# A nanobody against the helices of ribosomal protein uL29

The starting design was a 123-residue nanobody set against the helices of large ribosomal subunit protein uL29 from Roseiflexus castenholzii.

Target sequence: MKADELRKLDNEQLRAKLKDCYEELFNLRFQQVMGKLTATGRPRMVRRDIARIKTILRERELGIES

Starting nanobody: EVQLVESGGGVVQPGGSLRLSCAASGFTITDALMYWYRQAAGIERELIASISFSGRTFYVDSVKGRFTISRDNSENTMYLQMNSLRAEDTGLYYCTALLVSIYNPSEEDKEYWGQGTLVTVSS

Here is the predicted structure of the unmutated complex.
Amino acid sequence: MKADELRKLDNEQLRAKLKDCYEELFNLRFQQVMGKLTATGRPRMVRRDIARIKTILRERELGIES
Amino acid sequence: EVQLVESGGGVVQPGGSLRLSCAASGFTITDALMYWYRQAAGIERELIASISFSGRTFYVDSVKGRFTISRDNSENTMYLQMNSLRAEDTGLYYCTALLVSIYNPSEEDKEYWGQGTLVTVSS
Repeated sequence: MKADELRKLDNEQLRAKLKDCYEELFNLRFQQVMGKLTATGRPRMVRRDIARIKTILRERELGIES
Repeated sequence: EVQLVESGGGVVQPGGSLRLSCAASGFTITDALMYWYRQAAGIERELIASISFSGRTFYVDSVKGRFTISRDNSENTMYLQMNSLRAEDTGLYYCTALLVSIYNPSEEDKEYWGQGTLVTVSS
């Protein structure tokens, strides 16, 4: 998900999305263990979304989001 | 201080049942992604079951239908009900928790491990 799309969400929505990202990584880890993970780049993309969401939340906490 | 303490391991005959407990302190279990691993002698630890924030559960094929993960939030404890035990289920069972930083975005995610509880399935 692109950063400008994420910036449209309020903090409650971002924290819910963050939880969804961690639940997806949880599922991808299980798919990998079971040998069923075909989208091998997907875990990296989900971790990138986590980082983007955390950055936005931190910027809002500090009052510096543009 | 974060601690995970496993209990409930023991010796059981094939076809028997055991219930493992993972008592957590220092965090609320619904704020973590929690896992059960097992390790047979001479083998790497393997992930066998997990439970998410919302209580969604996953199992590997070798235990699916025989093992059930659950938690009691009032006791801050995760359980693994193990039925129809087989010799290949013998091993050291660990509970683990991944504490993720949802509300403090500057904090790092942290993974914690218990000491393990031994399960032996023998005739």

Numbering is sequential along each chain and follows no antibody scheme. The nanobody's CDR1, CDR2 and nearby framework gathered around target F26 and F30, with hydrogen bonds to target E23 and R29. CDR3 lay over target Y22 and reached the target's R15, K54 and R58. All structures here were modeled, so every effect on binding is a prediction, not a measurement.

## CDR2 and the CDR3 tip

The first step combined R56→I and F58→L in CDR2, and the design was predicted to bind more tightly. Leucine kept the phenylalanine's packing against target F26 and F30 but left N27, while isoleucine, like arginine, only grazed the target. Binder D61 also gained a salt bridge to target K36. Compact aliphatic side chains may suit this aromatic patch, and both mutations were carried forward.

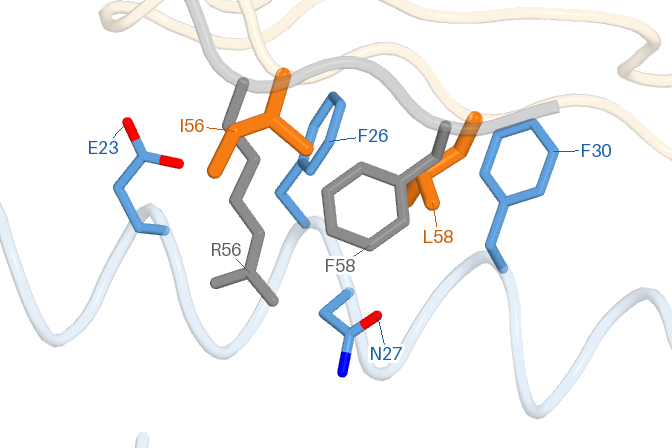
F58→L and R56→I, with old side chains in gray, new ones in orange and target E23, F26, N27 and F30 in blue. These views use one predicted model apiece and draw its polar contacts as dashes; some don't hold up in repeat predictions, and the text doesn't count them.

With Y59→N and Y103→F, the nanobody was predicted to bind more weakly, and the pair was dropped. Binder residue 59 still brushed target F30 and M34, and the ring at 103 still rested on target R15, so the contacts left the loss unexplained.

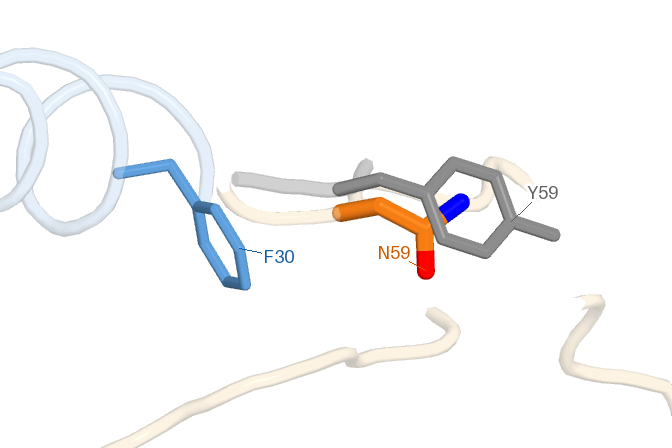
Y59→N beside target F30.

Next came F53→L and I56→R, which left predicted binding about the same and were not kept. Leucine largely gave up the ring's packing against target K19, Y22 and E23. New hydrogen bonds, from binder R56 to target N27 and binder Y103 to target K19, may have compensated.

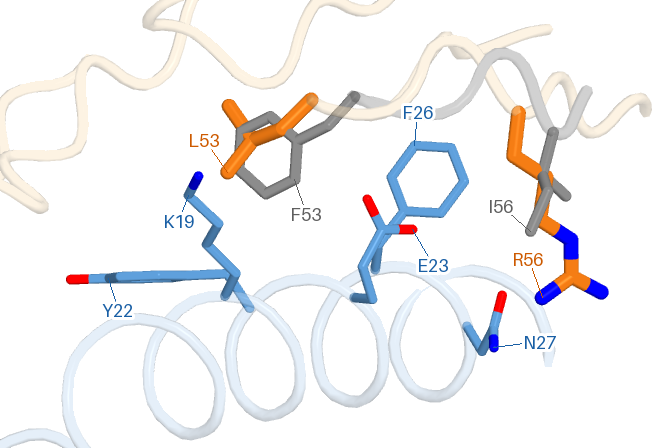
F53→L and I56→R with target K19, Y22, E23, F26 and N27.

Pairing Y103→F with S106→T also made little predicted difference, and neither was retained. Phenylalanine stayed against target R15, suggesting that the tyrosine hydroxyl was dispensable. Threonine leaned on target R58, which serine had only skimmed, without evident benefit.

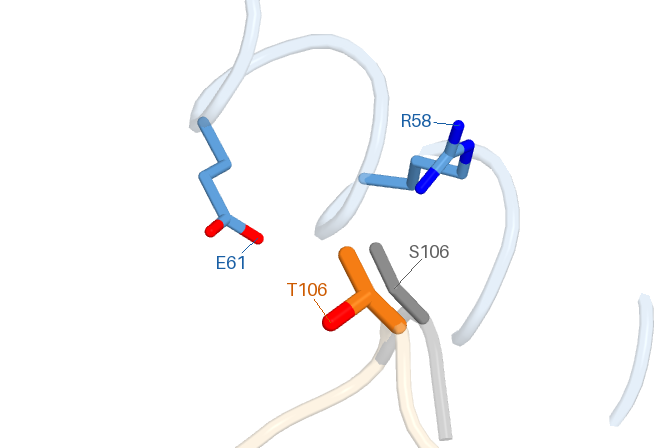
S106→T near target R58 and E61.

## The surface around target F26

A step combining Y35→E, S50→R and S101→R was predicted to bind far more weakly and was discarded. Binder Y35 had packed against target F26 and R29, and binder S50 against target F26 and F30, whereas binder S101 had made little contact. The mutant could not be placed reliably. Burying charges beside the aromatic rings was a plausible cause.

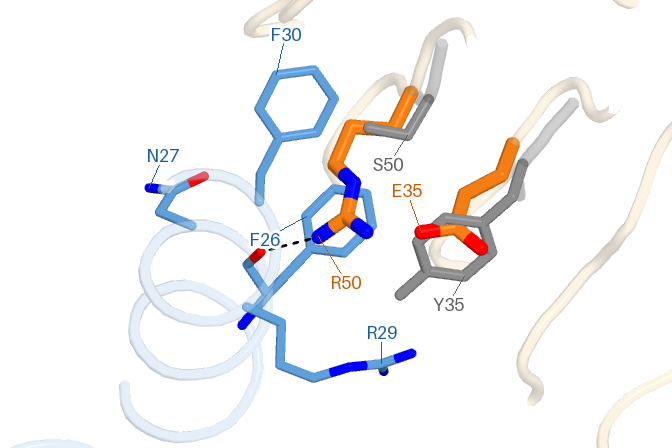
S50→R and Y35→E with target F26, N27, R29 and F30.

Y35→W, I51→L and V100→L likewise gave much weaker predicted binding and were rejected. Tryptophan kept the tyrosine's contact with target F26 but lost R29. Binder residue 51 lost its glancing contact, residue 100 stayed on target Y22, and binder P105 left target K54. The larger ring may have fitted poorly, though its effect was not isolated.

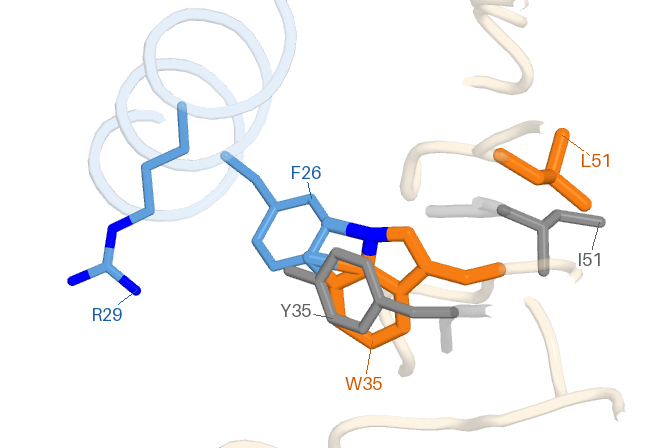
Y35→W and I51→L with target F26 and R29.

The design carrying I51→W, F53→Q and S54→N was predicted to bind far more weakly and went no further. Despite its bulk, tryptophan still only grazed target F26. Glutamine kept target K19 but lost Y22 and E23, while asparagine retained a hydrogen bond to target E23 without the serine's backbone bond. Position 53 may need a nonpolar surface to cover this stretch of helix.

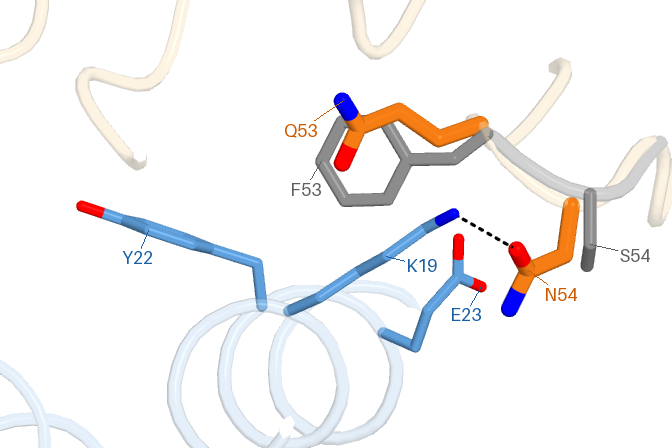
F53→Q and S54→N facing target K19, Y22 and E23.

After L33→N and E111→D, the nanobody was predicted to bind more tightly and became the best design so far. Asparagine preserved the leucine's packing against target F26 and added a hydrogen bond to the backbone of target Y22. Aspartate formed a salt bridge with target R29, which the longer glutamate had scarcely touched. Together with extra packing nearby, these gains apparently outweighed the loss of polar contacts from binder Y37, S54 and D61.

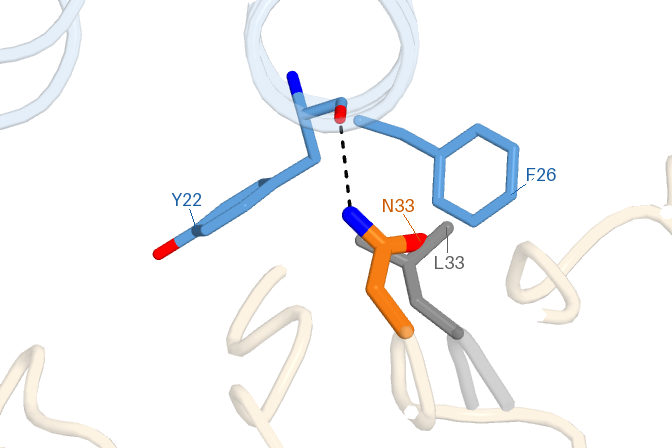
L33→N beside target Y22 and F26.

S50→P with Y103→R left predicted binding essentially unchanged, and both were set aside. Proline covered target F26 and F30 as serine had. Arginine lost the tyrosine's contact with target R15, perhaps through charge repulsion, and binder I102 lost its backbone hydrogen bond there. That edge of the site seemed to contribute little.

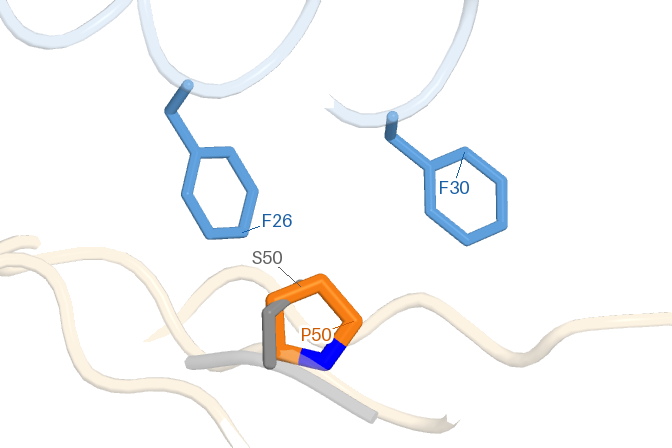
S50→P against target F26 and F30.

The combination of N33→L, L98→G and L99→E was predicted to bind far more weakly and was abandoned. No dependable bound arrangement emerged. Binder N33 had bonded to the backbone of target Y22, while binder L98 had packed against that residue and L99 had brushed it. Since earlier designs tolerated leucine at 33, suspicion fell mainly on removing the nonpolar CDR3 side chains.

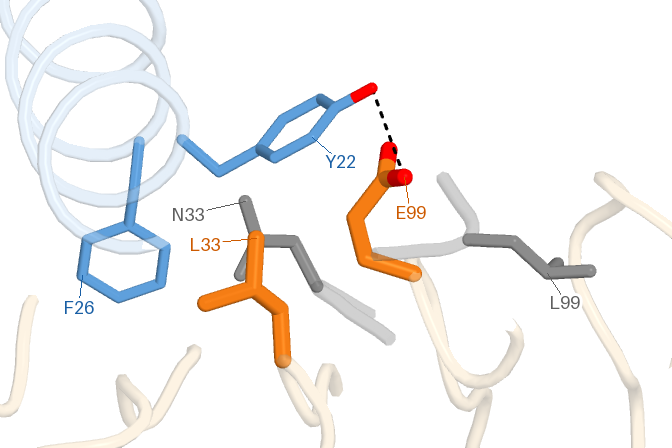
N33→L and L99→E with target Y22 and F26.

N33→M, S52→Q and Y103→E weakened predicted binding and were not adopted. Methionine packed against target E23 and F26 but could not replace the asparagine's hydrogen bond. Glutamine bonded to the backbone of target E23 and lost the serine's packing against F26, while binder Y35 left target R29. A salt bridge from the new glutamate to target R15 apparently fell short of compensating.

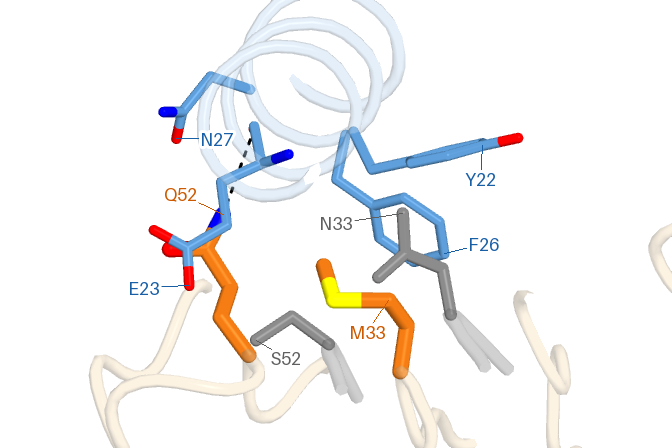
N33→M and S52→Q with target Y22, E23, F26 and N27.

With Y35→M and P105→M, the design was predicted to bind far more weakly, so neither stayed. Methionine at 105 kept the proline's contacts with target K54, L57 and R58. Methionine at 35 held target F26 but lost R29, as tryptophan had, and binder N33 lost its bond to target Y22. The pattern pointed toward position 35 without proving it responsible.

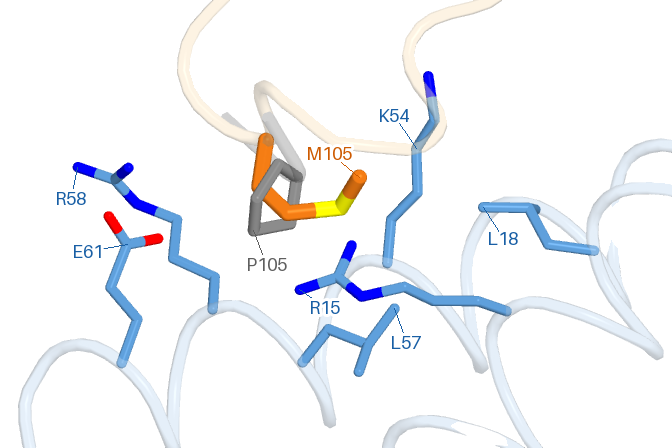
P105→M among target R15, L18, K54, L57, R58 and E61.

## CDR3 near target K54, and the CDR2 rim

Y103→F and S106→D produced no clear change in predicted binding and were left behind. The ring moved from target R15 to K19, and aspartate turned the serine's packing against target R58 into a salt bridge. Binder S101 gained contacts with target Y22 and K54 as binder P105 left target K54 and L57, apparently an even trade.

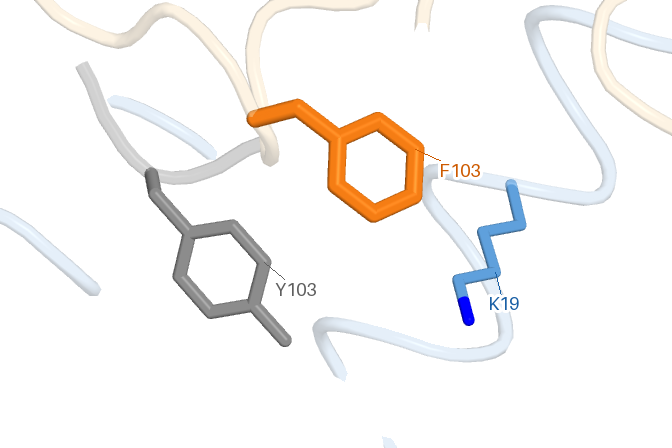
Y103→F near target K19, with the old binder laid onto the new pose.

The step bringing together F53→L, S106→G and E107→D was predicted to bind more tightly, and all three entered the best design so far. This time leucine preserved the packing against target K19, Y22 and E23. Binder residues 106 and 107 released target R58 and K54, respectively. Elsewhere, the backbone of binder L99 bonded to target Y22, binder V100 reached target L18, and binder Y37 regained its hydrogen bond to target R29. Glycine's flexibility may have let CDR3 resettle, but no mutation could be credited alone.

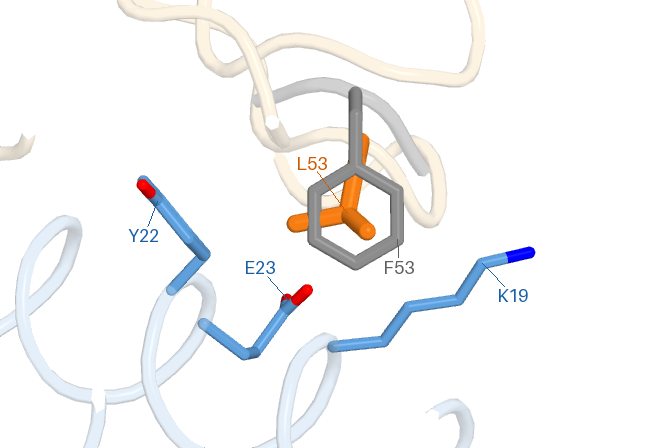
F53→L against target K19, Y22 and E23.

Predicted binding held steady with S101→G and P105→S, which were not carried forward. Glycine lost the serine's backbone hydrogen bond to target K54, and residue 105 lost contacts that were already marginal. Binder E108 also lost its salt bridge to target K54. The contacts did not explain why this cost so little.

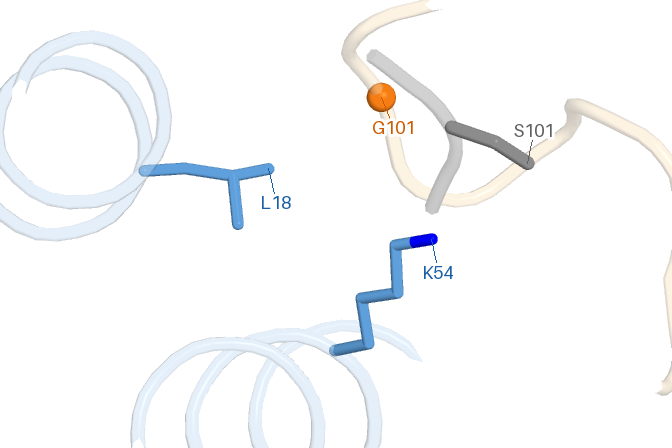
S101→G near target L18 and K54.

S101→M and N104→Y were similarly neutral for predicted binding, leaving the best design so far in place. Both positions gave up backbone hydrogen bonds to target K54, and binder E108 again lost its salt bridge. The polar network around that lysine therefore seemed dispensable.

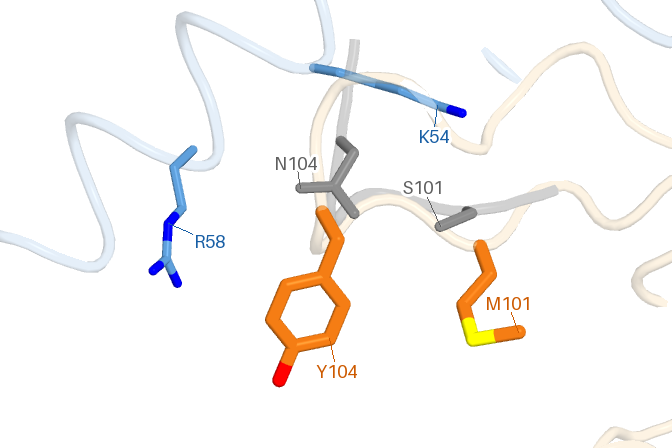
S101→M and N104→Y with target K54 and R58.

When N104→S came with D111→Y, the nanobody was predicted to bind far more weakly, and the pair was rejected. Serine lost the backbone bond to target K54, while tyrosine lost the salt bridge to target R29 and found no lasting contact. Binder L53 and L98 also came off target Y22. As the bond from 104 had just seemed expendable, losing the negative charge at 111 was the likelier cause.

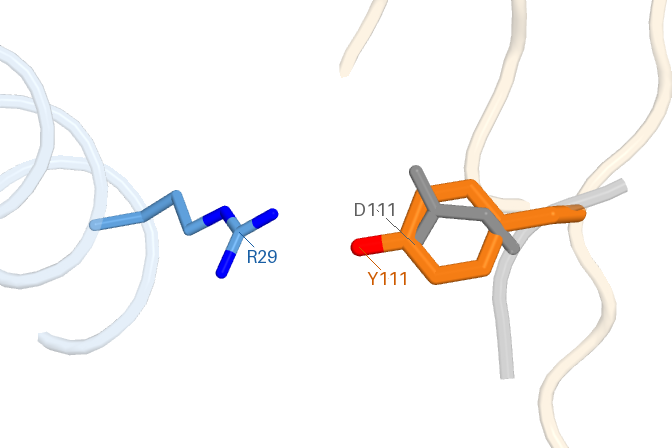
D111→Y beside target R29.

I56→R and G106→S, both returns to starting residues, gave far weaker predicted binding and were discarded. Where isoleucine had hardly touched, arginine made a salt bridge to target E23 and a hydrogen bond to N27. Serine, unlike glycine, grazed target R58. Meanwhile, binder L98 and L99 lost their hold on target Y22, and binder V100 left target L18. That CDR3 shift may have outweighed the new polar contacts.

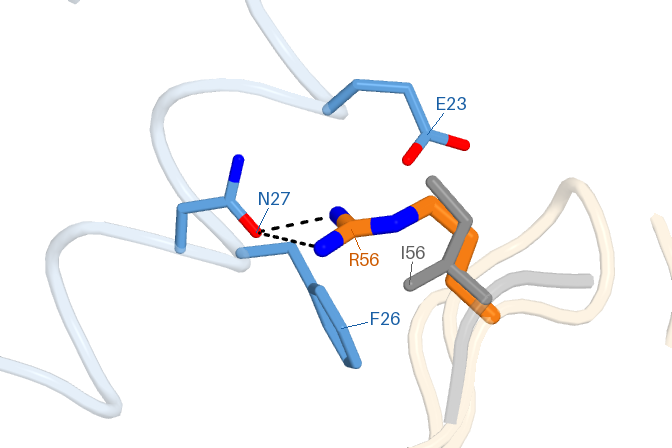
I56→R with target E23, F26 and N27.

## The interface as a whole

The best design overall carried L33→N, F53→L, R56→I, F58→L, S106→G, E107→D and E111→D. It was predicted to bind far more tightly than the start, with moderate confidence in the modeled interface.

Final nanobody: EVQLVESGGGVVQPGGSLRLSCAASGFTITDANMYWYRQAAGIERELIASISLSGITLYVDSVKGRFTISRDNSENTMYLQMNSLRAEDTGLYYCTALLVSIYNPGDEDKDYWGQGTLVTVSS

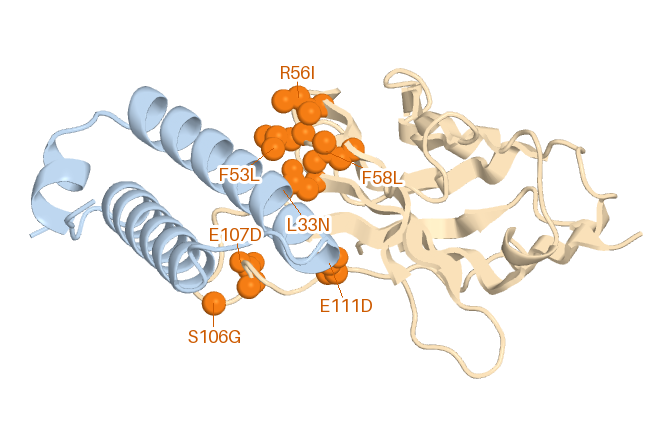
The final complex, with the target in pale blue, the binder in pale orange and side chains that differ from the start as orange spheres.

The predictions favored a binder that covers target Y22, F26 and F30 with uncharged side chains: tyrosine at 35, a compact residue at 50, and nonpolar residues at 53, 58, 98 and 100. Around that core they favored short polar groups, with binder N33 bonding to the backbone of target Y22, binder S52 and S54 to target E23, and binder D111 pairing with target R29. Isoleucine at binder position 56 and glycine at 106 were preferred together despite little direct contact, whereas 101 and 103 to 105 tolerated several substitutions.

Because mutations always came in groups, these preferences remain inferences. The predictions argued against replacing binder Y35, burying charge beside the target's aromatic rings, stripping nonpolar cover from target Y22, or removing the acidic partner of target R29. Extra salt bridges at the rim were no substitute for that core in the models.